# Mutations at the interface of a minibinder and a probable chorismate pyruvate-lyase

The target was a probable chorismate pyruvate-lyase from Pseudomonadota, and the binder was a 69-residue miniprotein.

Target sequence: MQSLFGVHWQSSPPADIMPSSALYAWLVDPASLTEKVRSICHQDFSVEVIYHQNHPAPECALSELSIAPGTALLHREVLLCDGQTPLVFASSVLPVPALTGRFADIQNLGTRPLGHWLFAEPVLKRSSMRYVRLASSAALFARLKHLHLENASLPGRKTLFTGADYPFLVSEFFLPTLALRLED

Starting binder sequence: MVLDELSEKNLKEYNEFIEAARKQFGDDFYVKVFRGEANGQEMLVFQIIKEEDGKPVPYGYIALPVKKN

Structure prediction before any mutation:
């Protein structure tokens, strides 16, 4: 299955993650990751917006999002944080033609979490999750150099939300801080 | 030259993106660029491509606005 950034997503979590672990349980849990992160914050939960721009779709997005060449995407990257400690990196790609009606406010989301719309809308259905482990040097993490994640290997997951005019793609990567928190 | 269409700020961002790719792949990649539009803004999309088993595989991209209409 060809996907964004040449990543080969798998149907199961990374093999080095024990199925009995809290990390595994969080990776496979279809519930809102945003709400789960909020529930374990010691300080104030916050969303740090790294990137929020409309841009033309790269070639690798066309089949996965069922879009034609030239279709614009909203590309949004955020960190889900406990105070100043980032726990999750989320990268979302939403075809702009679908951001109408009930989804129009997503264009101006600010620091509000995208999961609110995704889990509150009964018309949206999520696909089965796919999983990966990526080195922190991967181009997907290019805007994260301020986190100093050198030599890290990040477990991640993606899903499609269908039911709008086009699918919404959401990818979430668990930062080392979250993995450590879940071990304790 | 397509890079002449970028502002100084965006050219810096492009150069940082390319340096990250060089750190990851050395010289074993090339850049494919195409032109598009989003929200009335003309943009250039630069894609990092690496040949694997004779096939082009994308490894990243950056989309940057053209500095004039």
């Amino acid at each position: 299955m060809q996907s964004l950034f040449g990543v080969h997503w798998q149907s199961s979590p990374p093999a080095d993650i024990m199925p009995s672990s809290a990390l595994y349980a969080w990776l496979v849990d279809p519930a809102s990751l945003t709400e789960k992160v909020r529930s374990i914050c010691h300080q104030d939960f916050s969303v740090e917006v790294i990137y929020h721009q409309n841009h033309p779709a790269p070639e690798c997005a066309l089949s996965e999002l069922s879009i034609a060449p030239g279709t614009a995407l909203l590309h949004r990257e955020v960190l889900l944080c406990d105070g100043q400690t980032p726990l999750v990196f989320a990268s979302s790609v939403l075809p702009v033609p679908a951001l109408t009606g009930r989804f129009a406010d997503i264009q101006n989301l600010g620091t509000r979490p995208l999961g609110h719309w995704l889990f509150a809308e009964p018309v949206l259905k999520r696909s089965s999750m796919r999983y990966v482990r990526l080195a922190s040097s991967a181009a997907l993490f290019a805007r994260l150099k301020h986190l100093h994640l050198e030599n890290a290997s990040l477990p991640g997951r993606k899903t499609l939300f269908t039911g709008a005019d086009y699918p919404f793609l959401v990818s979430e990567f668990f930062l080392p801080t979250l993995a450590l928190r879940l071990e304790d | 030259m397509v890079l002449d269409e970028l502002s100084e700020k965006n050219l810096k961002e492009y150069n940082e993106f390319i340096e990250a790719a060089r750190k990851q792949f050395g010289d074993d990649f090339y850049v494919k660029v195409f032109r598009g539009e989003a929200n009335g803004q003309e943009m250039l999309v630069f894609q990092i491509i690496k040949e694997e088993d004779g096939k082009p595989v994308p490894y990243g991209y950056i989309a940057l606005p053209v500095k004039k209409n």

The site spanned the target's amino-terminal loop, the stretch from Y51 to C60 with nearby H75, and the region from A135 to K145. The starting binder laid three strands against target N54 to C60, while its first helix reached K145. All structures and binding outcomes described here were computed, not measured. Each candidate carried one or two binder mutations and was compared with the running best, initially the starting design.

## The binder's sheet and target N54 to P56

The first candidate carried A to E at position 38, and the predicted call was much worse. In strand 1, binder A38 had rested against target N54 and H55. With glutamate there, no reliable binding arrangement emerged, which suggested that this spot could not accommodate a longer, charged side chain.

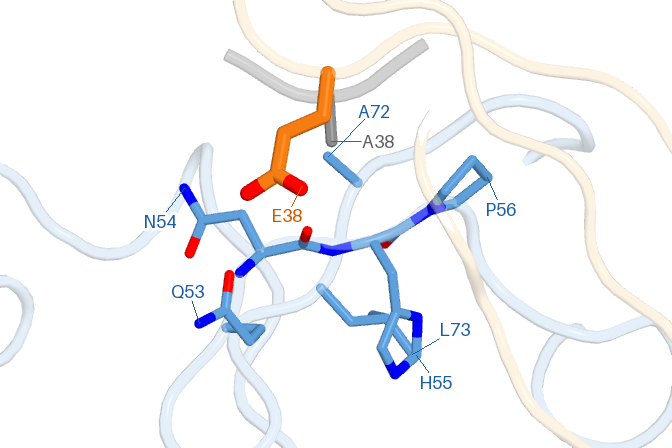
A to E at position 38, overlaid on the earlier pose, with the old side chain in gray, the new one in orange and target residues, including N54, H55 and P56, in blue. Throughout, dashed lines are the polar contacts of just the one model drawn; the text counts only contacts that most of the models share.

As a variant of the running best, the candidate with N to D at position 39 and Y to L at position 59 was a stronger predicted binder. Loop residue N39 had only grazed target N54, whereas D39 lay against it and formed a hydrogen bond, as a carboxylate readily does with an amide. Binder L59, like the tyrosine, met the target's amino-terminal loop only lightly. The new bond was a plausible source of the gain, but neither mutation was tested alone. Both were carried forward.

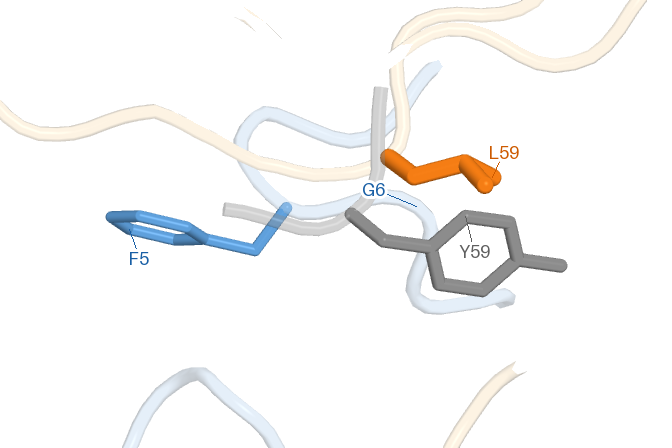
Y to L at position 59, beside target F5 and G6.

Given E to A at position 16 and M to E at position 43, the model expected greatly diminished binding. Binder E16 had formed a salt bridge with target K145, and M43 in strand 2 had covered target H55 and P56. The candidate could not be placed with confidence. Pressing a carboxylate against those rings may have been costly, although the two mutations could not be separated.

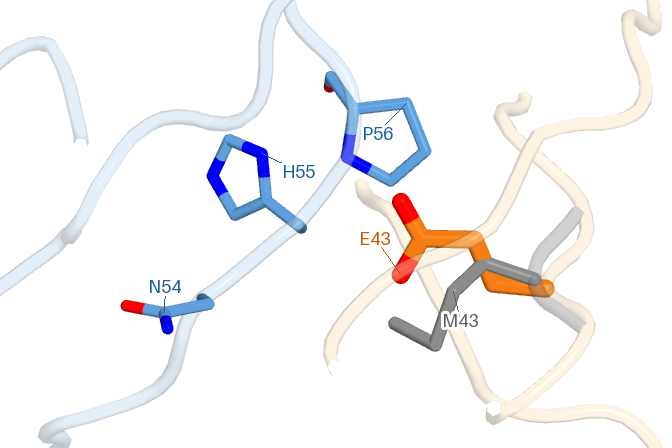
M to E at position 43, overlaid on the earlier pose, near target N54, H55 and P56.

The model indicated that M to W at position 43 strengthened the interface. Tryptophan covered the same target residues, H55 and P56, and its broad aromatic face probably suited their rings better than a flexible methionine. The gain came even though binder Y61 lost its contact with target F5 and its hydrogen bond to H55. W43 joined the running best.

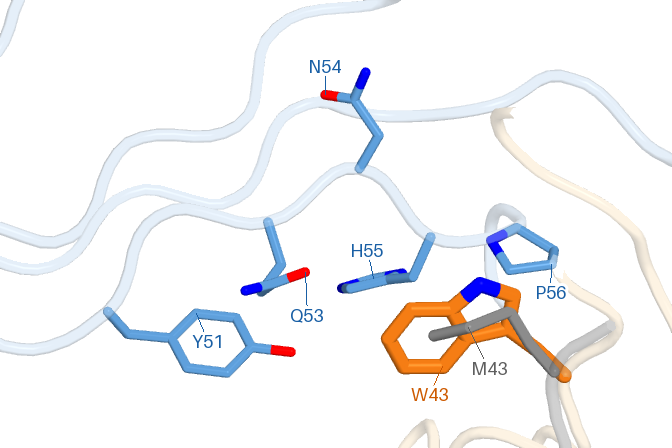
M to W at position 43, with target Y51, H55 and P56.

For A to G at position 38 with A to E at position 63, the predicted call was much worse. Both alanines had touched target H55, and no dependable pose was found without them. Glycine removes a methyl group and can loosen a strand, while glutamate brings bulk and charge to a close contact. Either could have been responsible.

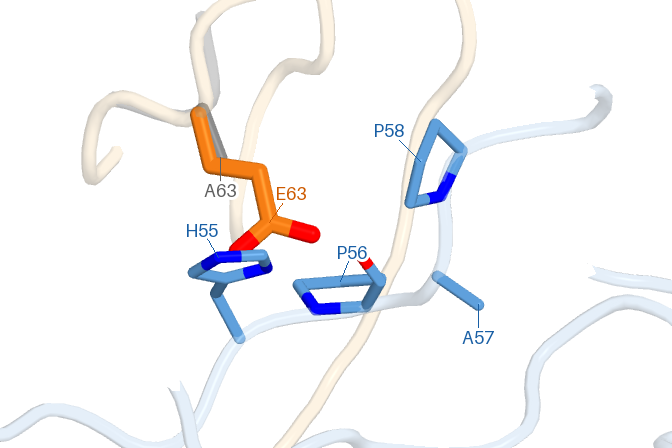
A to E at position 63, overlaid on the earlier pose, near target H55 to P58.

## Strand 3 and the target's amino terminus

The candidate with E to D at position 13 and G to D at position 60 was predicted to bind about as well as the running best. The shorter D13 gave up a salt bridge to target R143. Binder D60 settled against target S3, where glycine had only brushed F5 and G6. The pose shifted, binder Y61 reached target C60, and binder L59 lost a backbone hydrogen bond to target G6. These gains and losses may have offset one another, and neither mutation was kept.

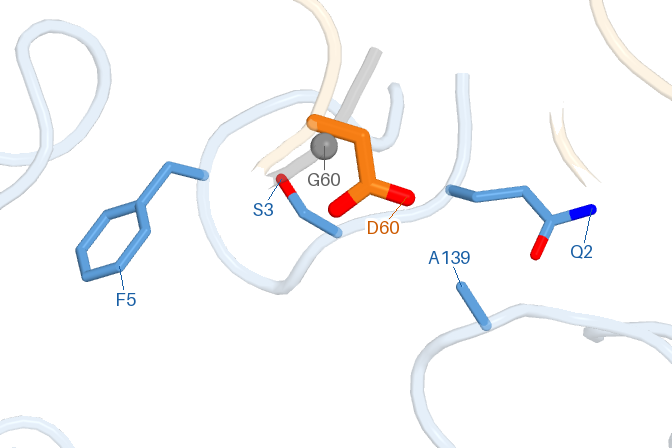
G to D at position 60, with target Q2, S3 and F5.

Given L to Q at position 59, the model expected essentially unaltered binding. The backbone hydrogen bond to target G6 gave way to slight contact with F5 and G6, and binder E16 lost its salt bridge to target K145. Neither interaction appeared essential. Leucine was retained.

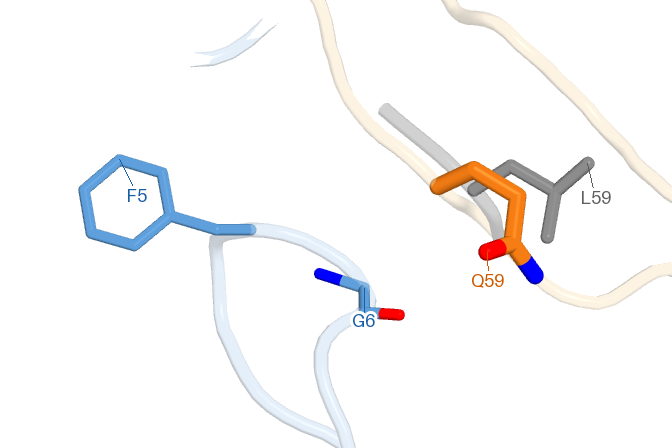
L to Q at position 59, beside target F5 and G6.

In the model, Q to F at position 47 with L to M at position 59 greatly weakened the interface. Binder Q47 in strand 2 had hydrogen-bonded to the backbone of target E59. Phenylalanine lay against target P58 and E59 but could not make that bond, and binder F34 and V45 lost their contacts with target P58 and P56, respectively. Binder M59 touched target G6 without the earlier backbone bond. Since position 59 had tolerated glutamine, the phenylalanine was the likelier cause.

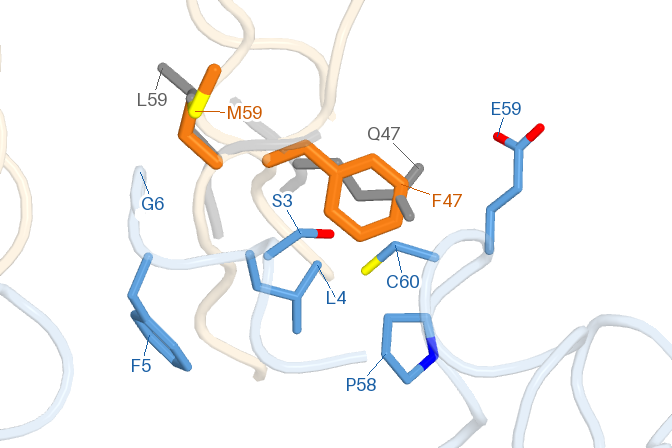
Q to F at position 47 and L to M at position 59, with target F5, G6, P58 and E59.

## Helix 1 and the neighbouring strands

For E to K at position 16 with Q to E at position 24, the predicted call was no clear difference. Binder K16 made no lasting contact in place of the bridge to target K145. Binder Q24 had lain against target A138 and hydrogen-bonded to the backbone of A139, whereas E24 only skimmed S137 and A138. The bridge from binder E13 to target R143 and the backbone bond at binder L59 also disappeared. These polar contacts seemed to contribute little, and the running best stood.

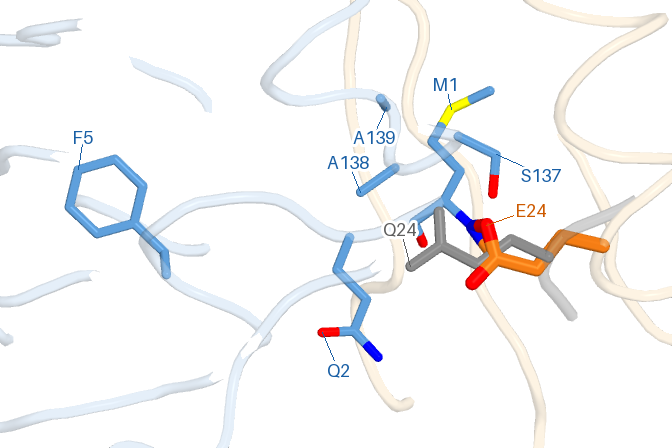
Q to E at position 24, near target S137, A138 and A139.

As a variant of the running best, the candidate with I to Y at position 48 was an about equally effective predicted binder. Neither side chain at this strand 2 position made steady contact with the target, consistent with the neutral result. The mutation was not adopted.

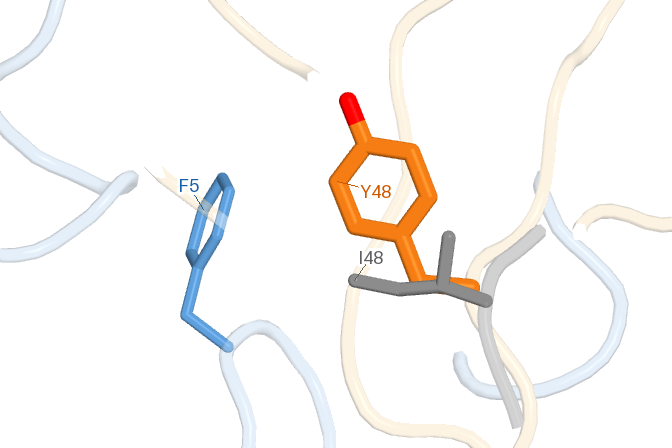
I to Y at position 48, with target F5.

Given V to Y at position 57 and Y to I at position 61, the model expected diminished binding. Binder Y57 lost the valine's faint contact with target Q2. Binder Y61 had spanned target H55 and P58, whereas isoleucine kept P58 and exchanged H55 for M1. Binder F34 gained target P69 and G70, but binder Q47 and P58 lost their packing on target E59 and C60, respectively. Removing an aromatic ring from H55 was a plausible cause, though it was not tested alone.

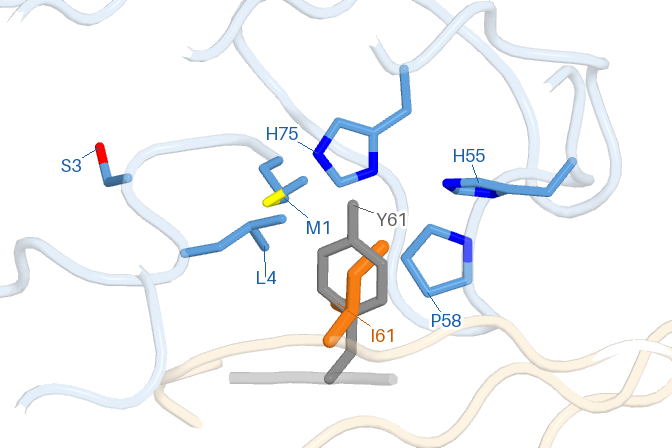
Y to I at position 61, with target M1, H55, P58 and H75.

The model indicated that E to P at position 37 with P to K at position 58 left the interface about as strong. Position 37 remained in marginal contact with target P56. Binder K58 kept the proline's contact with target C60 and added E59, but formed no salt bridge with that acid. Neither mutation was carried forward.

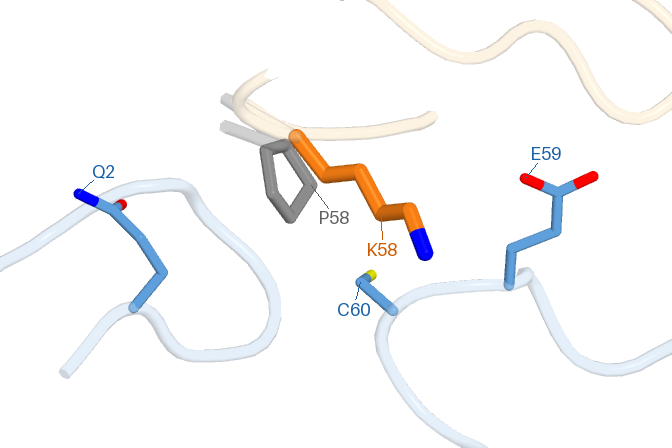
P to K at position 58, with target Q2, E59 and C60.

For A to M at position 20 with Q to E at position 41, the predicted call was better. In helix 1, binder A20 had touched target A139, whereas the longer methionine extended across S137, A142 and K145. Binder Q24 gained a hydrogen bond to the backbone of target A138, while the E16 salt bridge and the L59 backbone bond were lost. Position 41 had no steady target contact before or after, so broader nonpolar packing by M20 was the likelier explanation. Both mutations entered the running best.

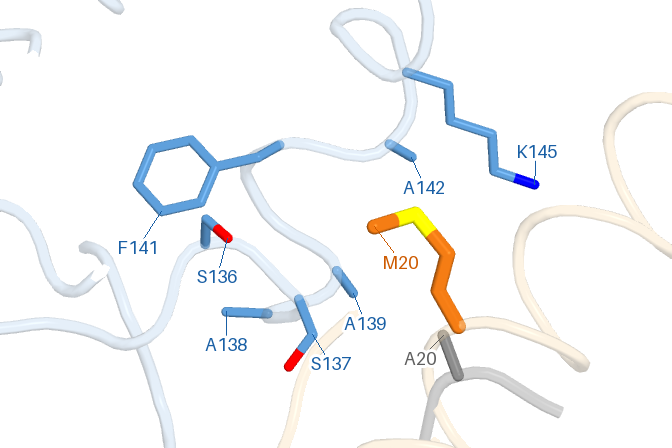
A to M at position 20, with target S137, A139, A142 and K145.

## The sheet along target N54 to C60

The candidate with K to R at position 32 and A to H at position 38 was a much weaker predicted binder than the running best. Binder R32 preserved the salt bridge to target E59. Binder H38 kept target N54 but traded H55 for A72, and neighbouring D39 lost its hydrogen bond to N54. Binder M20 and Q24 also lost contacts, though E16 and L59 regained some. Together with the glutamate and glycine results, this suggested that position 38 was closely fitted to alanine.

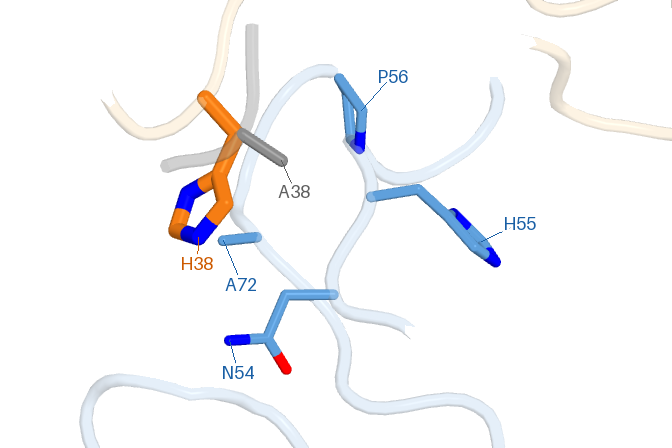
A to H at position 38, with target N54, H55, P56 and A72.

Given E to R at position 16 and A to V at position 63, the model expected greatly diminished binding. Binder R16 placed a positive charge close to target K145, which E16 had been touching only lightly. Binder V63 reached target P56 as well as H55. Along the helix, binder E13, M20 and Q24 lost their links to target R143, K145 and A138, respectively. Charge repulsion was possible, but lysine at position 16 had been tolerated on an earlier design, so crowding by the branched valine was also a credible cause.

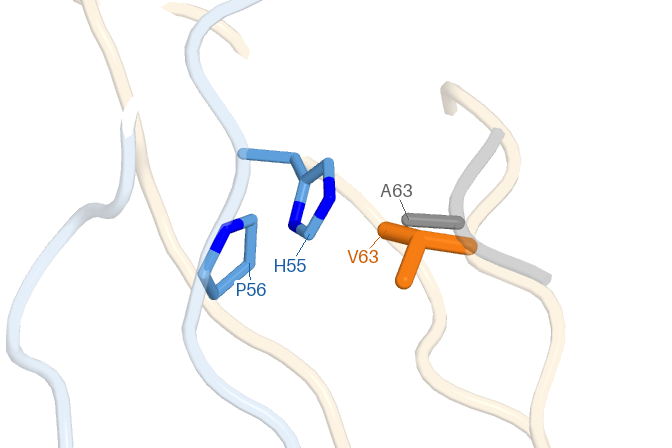
A to V at position 63, beside target H55 and P56.

In the model, Q to N at position 47 with G to S at position 60 left the strength of the interface roughly intact. Binder N47 kept the hydrogen bond to the backbone of target E59, and S60 brushed target F5, C60 and A139 instead of Q2. Binder M20 and Q24 picked up target A139 and binder F25 reached target G6, while binder F34 left target P58. The running best was unchanged.

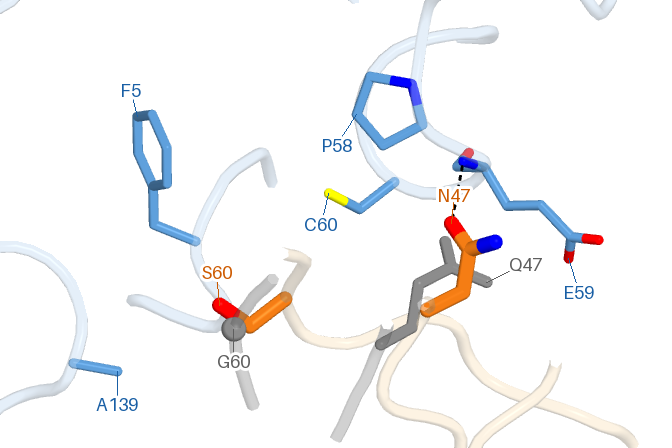
Q to N at position 47 and G to S at position 60, with target F5, E59, C60 and A139.

For Q to N at position 47 alone, the predicted call was worse. The bond to target E59 again survived, but binder M20 moved from target S137 and K145 toward A139, and binder E13 lost its bridge to target R143. The shorter amide may have altered how the binder sat, an effect that S60 had perhaps offset.

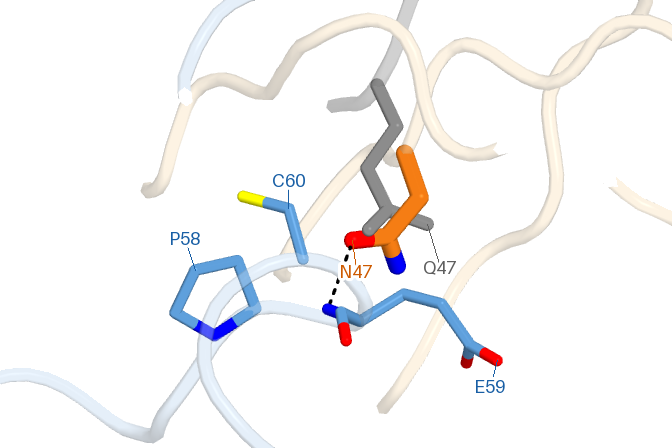
Q to N at position 47, with target P58, E59 and C60.

As a variant of the running best, the candidate with L to F at position 64 was a weaker predicted binder. Neither side chain at this strand 3 position touched the target steadily, and the only contact lost was the bond from binder Q24 to target A138. The contacts did not readily explain the result.

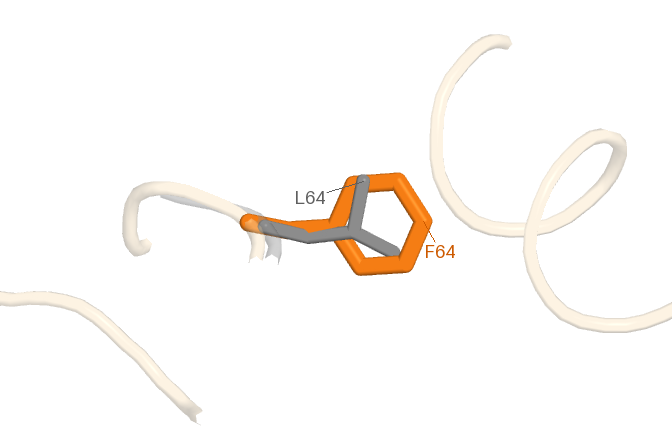
L to F at position 64, with no target residue close enough to be drawn.

## The interface the predictions favored

The best design overall combined A to M at position 20, N to D at position 39, Q to E at position 41, M to W at position 43 and Y to L at position 59. It was predicted to bind far better than the starting design, with a confidently modelled interface.

Final binder sequence: MVLDELSEKNLKEYNEFIEMARKQFGDDFYVKVFRGEADGEEWLVFQIIKEEDGKPVPLGYIALPVKKN

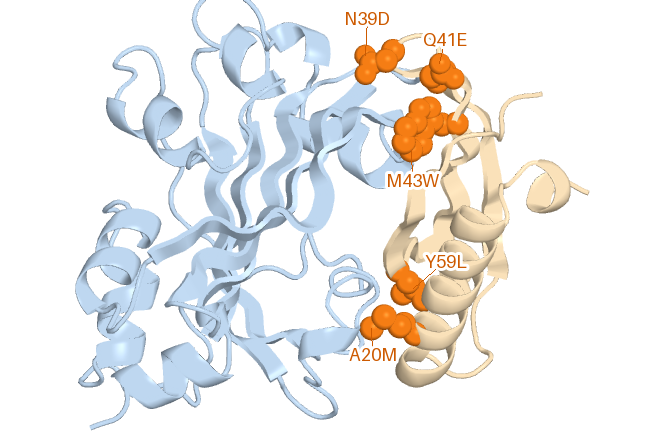
The final complex, with the target in pale blue, the binder in pale orange and the side chains that differ from the start as orange spheres.

The predictions favored a close, largely nonpolar cover over target H55, P56 and P58. Binder W43 and Y61 supplied aromatic faces, supported by F34 and V45, with small alanines at positions 38 and 63. Around this patch, they favored aspartate at position 39 for target N54 and glutamine at position 47 for the backbone of target E59, whose side chain paired with binder K32. On the helix, they favored a long nonpolar residue at position 20 against target S137, A142 and K145, although M20, like D39, was introduced only as part of a pair.

The helix's salt bridges appeared dispensable, and positions 48, 58, 59 and 60 tolerated some change. The predictions argued against replacing either alanine, placing acids against target H55 and P56, or losing the aromatic ring at position 61. They also disfavored a bulky ring at positions 47 and 64. Much of this evidence came from paired mutations, and the clearest single results were the preferences for alanine at position 38 and tryptophan at position 43.